# A minibinder for a bacterial HNH domain-containing protein

The binder covers a largely helical surface of its target, a bacterial HNH domain-containing protein. The surface includes a lysine-rich helix with exposed aliphatic side chains, a patch of histidines beside methionine and phenylalanine, and the acidic C-terminal end.

Target: MAKRKKSLKTKLKIKAITLAKLRAKERDGYICQKCDKEVSGRNCHGSHVIPVSQDGRLACDVLNIKAMCTHCHMFWWHKDPLAAQPWFKSKFPERWKYLQKERINNLKKGAIQISFYEQILEELDT

Starting binder, 85 residues: MVKLSKKVLEKAEKDSMDMIEWGKHVFKVAKTLPGKDAEKFAKRLGKIFKEAEKMTIIEVGYYVDEALDDAYKKLSLSDLEKFMQ

Here is the predicted structure of the unmutated complex.
């Protein structure tokens, strides 16, 4: 991390993603969605389906995040997309359809504004 | 303007701190990575903690998690066995 001032937008982005991961873990009851084991504390990861680098709006979308134990989270990052995507599509077909549609829609949108992150934070602050 | 409720903020901060304080896992990742990637990972963590006093706990946790995710991409499948329990 270089000596740079963090913009308000970056600070809000980080909060929104962090809160979205927390809400996904709570939604999933702290149970790994791949292996079905209970996970707690630092062993429970909020694992993105569509990577943050590919879609910044979906990075904050709770439907794009799943609870995973450390092993499955690490395994997800090692598998090529041809192995990981079929598993998710098979287990969560409606979420998969939603994510594909939203990714296409998001490609048509311009730069993410601060108001986007503010809205996410308000929605998740329950 | 968005301010998280105190309860939600504290929950997010605790989750972030758990990620930061997972030292045994972070150390094990560093030992398992190939030499060049281990060096990059260690340098990246060093920069994060050097700047930590200028960041919130949530921000530090985010960057540590980001560094871990990038490191995981460099592990082989055989390396993954070292994390099995």
């Amino acid at each position: 991390m270089a000596k740079r001032k963090k913009s308000l937008k970056t600070k809000l982005k980080i909060k929104a993603i962090t809160l979205a991961k927390l809400r996904a873990k709570e939604r999933d009851g702290y149970i790994c969605q791949k292996c079905d084991k209970e996970v707690s504390g630092r062993n429970c990861h909020g694992s993105h389906v569509i990577p943050v680098s590919q879609d910044g709006r979906l990075a904050c979308d709770v439907l794009n995040i799943k609870a995973m134990c450390t092993h499955c989270h690490m395994f997800w990052w090692h598998k090529d997309p041809l192995a990981a995507q079929p598993w998710f599509k098979s287990k969560f077909p409606e979420r998969w359809k939603y994510l594909q549609k939203e990714r296409i829609n998001n490609l048509k949108k311009g730069a993410i504004q601060i108001s986007f992150y503010e809205q996410i934070l308000e929605e998740l602050d329950t | 303007m968005v301010k998280l409720s105190k309860k939600v903020l504290e929950k997010a901060e605790k989750d972030s701190m758990d990620m930061i304080e997972w030292g045994k896992h972070v150390f094990k990742v560093a030992k398992t990575l190939p030499g060049k990637d281990a060096e990059k990972f260690a340098k990246r963590l060093g920069k994060i903690f050097k700047e930590a006093e200028k960041m919130t706990i949530i921000e530090v946790g985010y960057y540590v998690d980001e560094a871990l995710d990038d490191a995981y991409k460099k592990l082989s499948l055989s390396d993954l066995e070292k994390f099995m329990q």

All structures and binding effects here are computed and would need confirming by experiment. Each variant mutates the binder and is compared with the parent, the best design so far. A mutation is carried forward only where stated.

## The ends of the interface

Problem: Binder Leu4, in the N-terminal loop, packs against target Leu121 and Asp125. Is Leu4→Tyr a predicted gain or loss for binding?

Solution: Seemingly a large loss. Tyrosine only grazes target Asp125 and Thr126, and binder Asp65 switches its salt bridge from target Lys21 to Arg42. The ring probably cannot fit against Leu121 as leucine does.

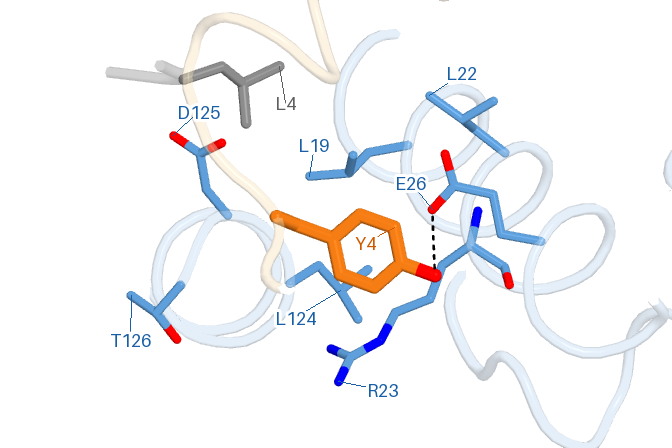
Leu4→Tyr near target Asp125 and Thr126, with the old side chain gray, the new one orange and target residues blue. Here and below, any dashes link polar atoms that lie close in one sampled model; the text goes by what most predictions agree on, which may be fewer bonds.

Problem: Binder Leu77, in helix 4, rests on target Phe75 and His78. Which is predicted to bind more tightly, the Leu77→Ile variant or the parent?

Solution: The variant, which becomes the parent. Isoleucine keeps only Phe75, while binder Tyr72, Lys73 and Leu75 gain backbone hydrogen bonds to target Lys79. Binder Phe83 and Met84 lose contact with target Met74 and His71, respectively. The different branching may let this segment settle more favorably.

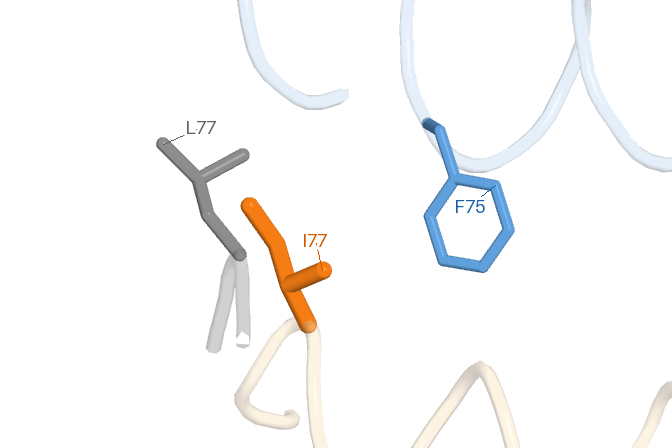
Leu77→Ile beside target Phe75.

## The faces of helices 1 and 3

Problem: Binder Asp69, in helix 3, hydrogen-bonds to target His73 and His78. If we make Asp69→Tyr, do we lose predicted affinity?

Solution: No, it stays about the same. Tyrosine gives up the hydrogen bonds but still packs against His78, where its ring may compensate.

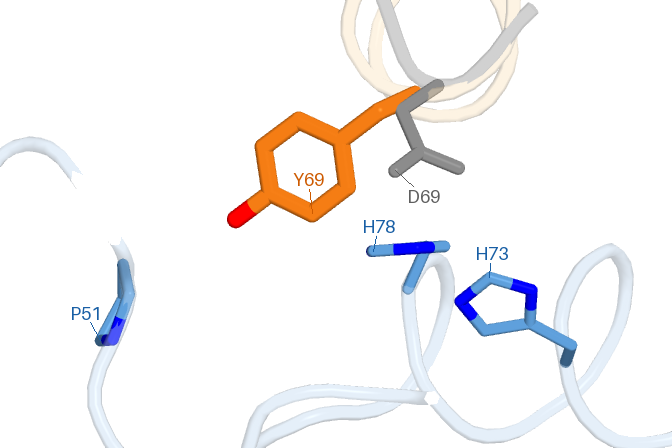
Asp69→Tyr with target His73 and His78.

Problem: Binder Tyr62, in helix 3, lies against target Ile14 and Ile17. Does Tyr62→Trp leave predicted affinity intact?

Solution: No, it drops sharply. Tryptophan retains Ile14 but loses Ile17, suggesting that the larger ring fits this hydrophobic patch poorly.

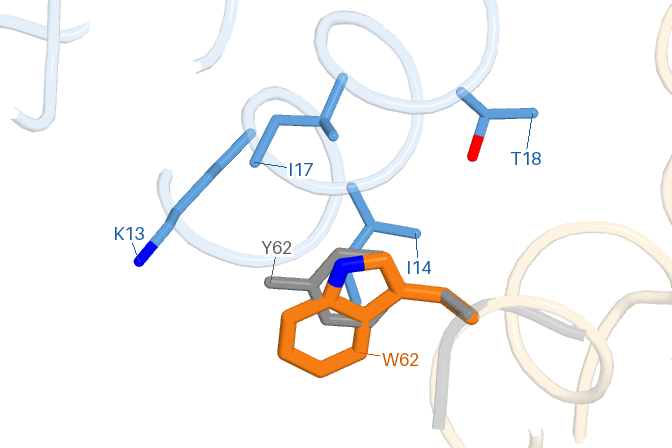
Tyr62→Trp with target Ile14 and Ile17.

Problem: Binder Asp18, in helix 1, sits against target Gly41 and Arg42. Would you expect a gain or a loss in binding from Asp18→Leu?

Solution: The prediction is a large loss. No reliable bound arrangement emerges, so contacts cannot explain it. Aspartate's particular shape and charge may suit this arginine-bearing loop.

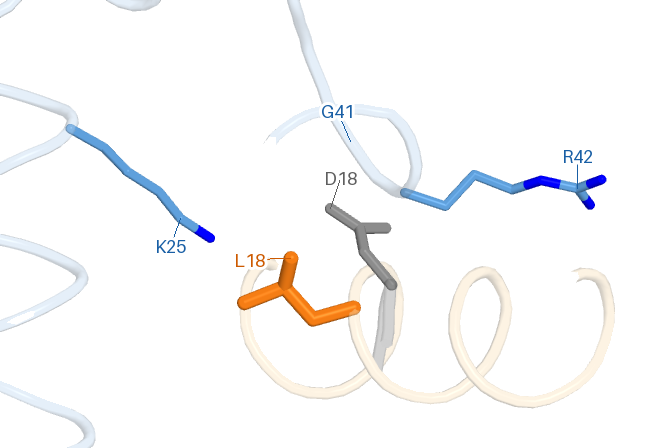
Asp18→Leu with target Gly41 and Arg42.

Problem: Binder Tyr63, in helix 3, leans on target Ile14. Compare Tyr63→Glu with the parent: which should bind more tightly in the model?

Solution: The parent, by far. Glutamate forms a salt bridge with target Lys6 but leaves Ile14, and binder Asp18 loses target Arg42. An exposed ion pair is probably a poor substitute for hydrophobic packing.

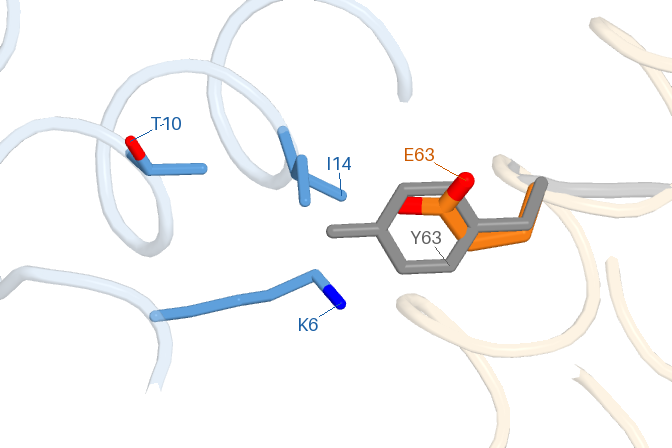
Tyr63→Glu with target Lys6 and Ile14.

Problem: Return to binder Asp18, against target Gly41 and Arg42. Does Asp18→Val cost predicted affinity?

Solution: Yes, a great deal, and again the binder's placement is uncertain. Valine is compact but lacks the carboxylate, so small size apparently does not suffice.

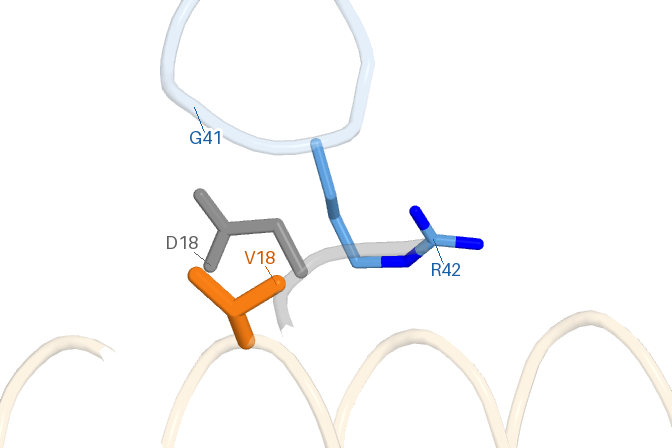
Asp18→Val with target Gly41 and Arg42.

Problem: At the same spot beside target Gly41 and Arg42, does Asp18→Glu preserve computed affinity?

Solution: No, it falls steeply, with no dependable binding geometry to inspect. Glutamate keeps the charge and adds a methylene, so length seems to matter too.

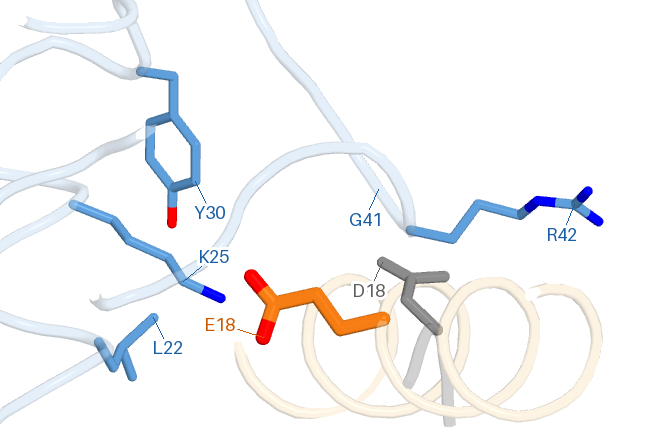
Asp18→Glu with target Lys25, Gly41 and Arg42.

Problem: Binder Val8, in helix 1, touches target Leu19 and Asp125. In your view, is Val8→Thr a predicted gain or loss?

Solution: Seemingly a gain, and this variant becomes the parent, retaining Ile77. Threonine keeps that packing and adds hydrogen bonds to target Arg23 and Asp125. Being nearly valine's shape, it likely supplies a useful hydroxyl without disturbing the fit.

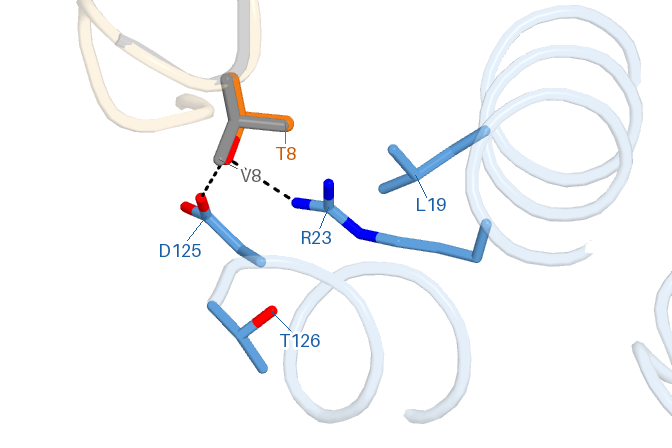
Val8→Thr with target Leu19, Arg23 and Asp125.

Problem: Binder Asp65, in helix 3, forms a salt bridge with target Lys21. Which has the tighter predicted binding, Asp65→Ser or the parent?

Solution: Neither; they look equivalent. Serine hydrogen-bonds to Lys21, so a neutral polar partner appears sufficient.

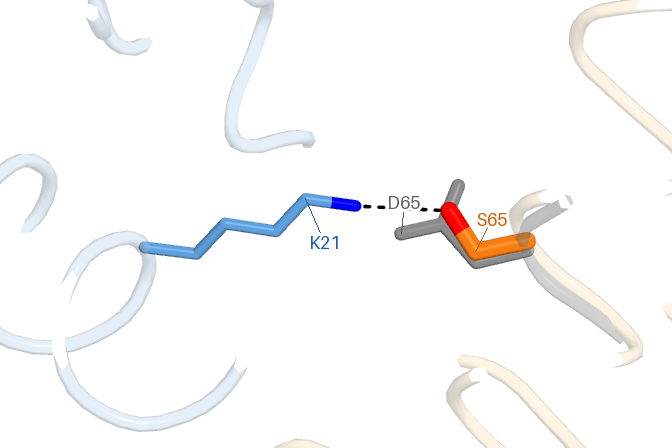
Asp65→Ser beside target Lys21.

## Helix 4 and target Phe75

Problem: Binder Met84 lies across target Thr70, Met74 and Phe75. If we make Met84→Phe, does modelled affinity fall?

Solution: Yes, it falls. Phenylalanine keeps Thr70 and Met74 but misses Phe75. A rigid ring probably follows this surface less well than flexible methionine.

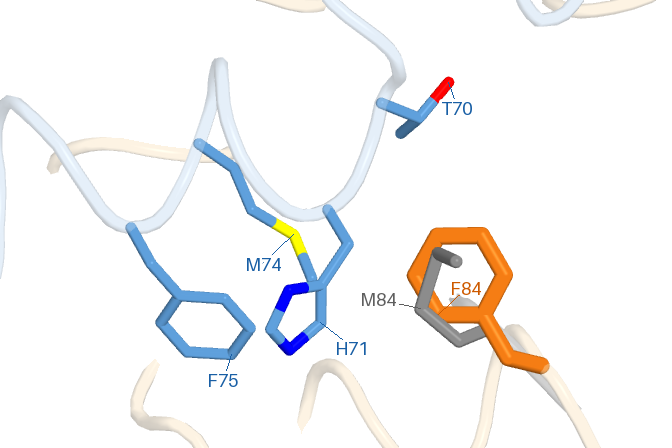
Met84→Phe with target Thr70, Met74 and Phe75.

Problem: Binder Glu81 also rests against target Phe75. Does Glu81→Gln leave predicted affinity intact?

Solution: Yes, essentially. Glutamine makes the same contact, suggesting that the charge contributes little.

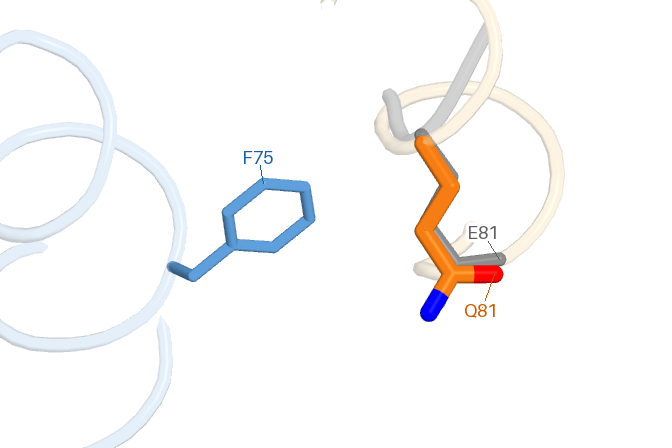
Glu81→Gln beside target Phe75.

## Around target Thr18

Problem: Binder Ile58, in helix 3, packs against target Thr18. Is Ile58→Phe a gain or a loss for computed binding?

Solution: Seemingly a large loss. The ring still meets Thr18, and binder Asp15 gains a hydrogen bond to target Tyr30. However, binder Thr8, Asp18 and Trp22 lose packing against target Asp125, Gly41 and Thr70, respectively. The extra bulk may shift helix 1.

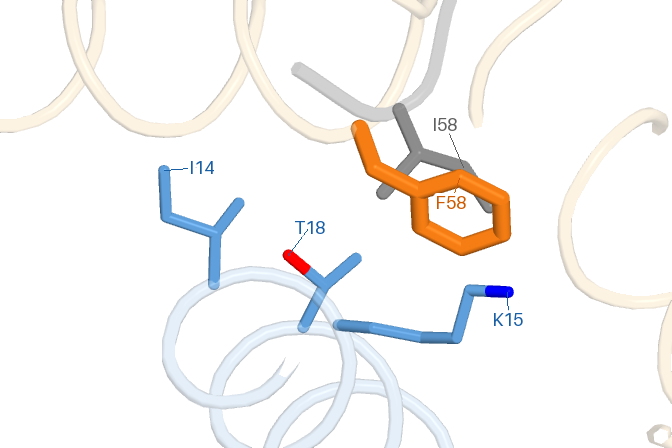
Ile58→Phe with target Ile14, Lys15 and Thr18.

Problem: Binder Ser16, in helix 1, just brushes target Thr18. Which is predicted to hold the target more tightly, Ser16→Tyr or the parent?

Solution: The parent, by a wide margin. Tyrosine finds no stable partner on the target. Binder Asp18, Glu59 and Asp65 lose target Gly41, Ile14 and Lys21, respectively, perhaps because making room for the ring displaces the helices.

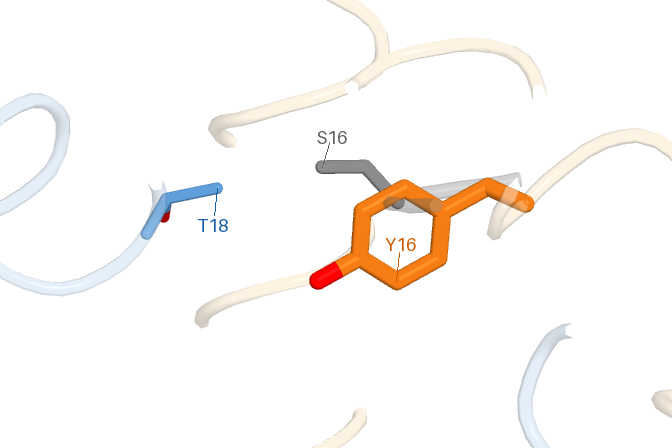
Ser16→Tyr near target Thr18.

## Around the rim

Problem: Binder Leu80, in helix 4, nestles against target Met74, Phe75 and Lys79. Do we lose predicted affinity with Leu80→Met?

Solution: No, it is roughly unchanged. Methionine keeps these partners, and binder Phe83 regains target Met74. Either hydrophobic chain seems to fill the space.

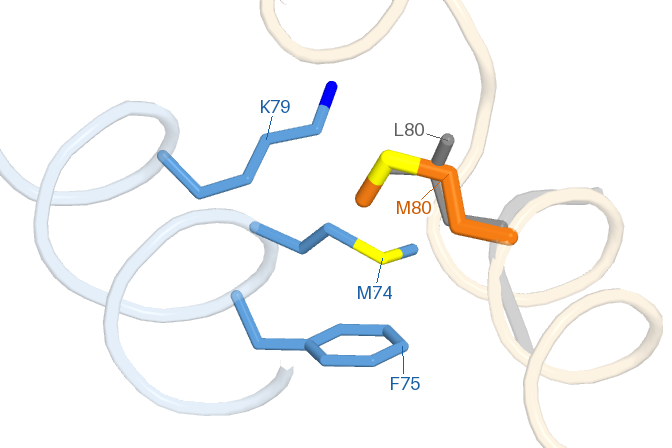
Leu80→Met with target Met74, Phe75 and Lys79.

Problem: Binder Leu4 still packs against target Leu121 and Asp125. Does modelled affinity survive Leu4→Glu intact?

Solution: No, it drops. Glutamate forms a salt bridge with target Lys15 instead. Like tyrosine, it abandons Leu121, which points to that hydrophobic contact as the likely requirement.

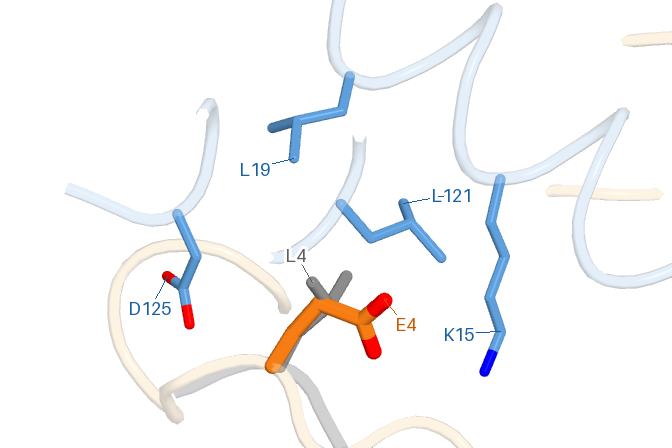
Leu4→Glu with target Lys15, Leu121 and Asp125.

Problem: Binder Glu21, in helix 1, makes only glancing contact with target Arg42. Would you call Glu21→Val a predicted gain or loss?

Solution: Seemingly a large loss. Valine grazes Arg42 too, while binder Tyr72 and Met84 lose target His78 and Phe75, respectively. The local contacts do not explain this; valine's low helix propensity or the lost charge may contribute.

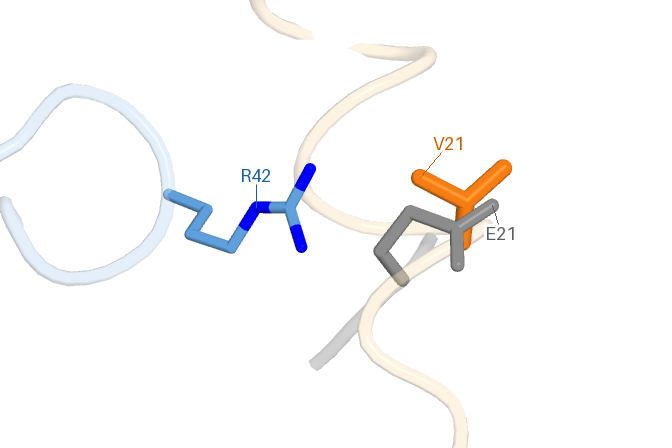
Glu21→Val near target Arg42.

## What this target wants

The best design carries Val8→Thr and Leu77→Ile. It is predicted to bind far better than the starting binder, with a confidently modelled interface.

Final binder: MVKLSKKTLEKAEKDSMDMIEWGKHVFKVAKTLPGKDAEKFAKRLGKIFKEAEKMTIIEVGYYVDEALDDAYKKLSISDLEKFMQ

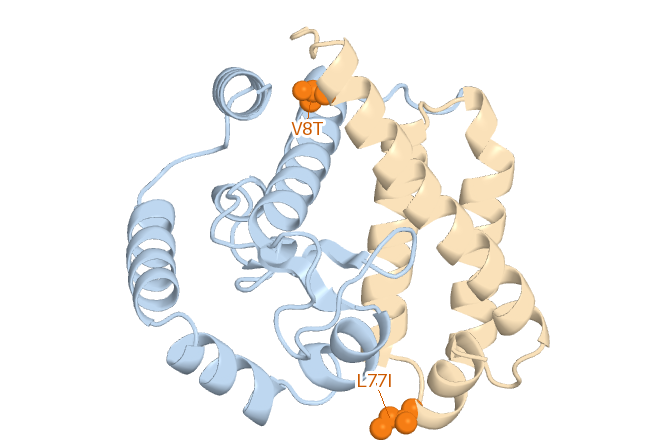
The final complex, with the target pale blue, the binder pale orange and the changed side chains as orange spheres.

The predictions favor well-fitted hydrophobic side chains: binder Leu4 on target Leu121, Ile58 on target Thr18, and Tyr62 and Tyr63 around target Ile14. Around target Phe75, they favor binder Ile77, leucine or methionine at 80, and flexible Met84.

Among polar binder residues, they favor Thr8, whose hydroxyl reaches target Arg23 and Asp125, and Asp18 beside the target's Gly41 loop, where even glutamate fares badly. Binder Ser16 and Glu21 are worth keeping despite their light contact, while positions 65, 69 and 81 tolerate the alternatives tried.

The predictions argue against introducing bulkier rings at binder positions 4, 16, 58, 62 and 84, and against trading the hydrophobic packing at 4 or 63 for a salt bridge.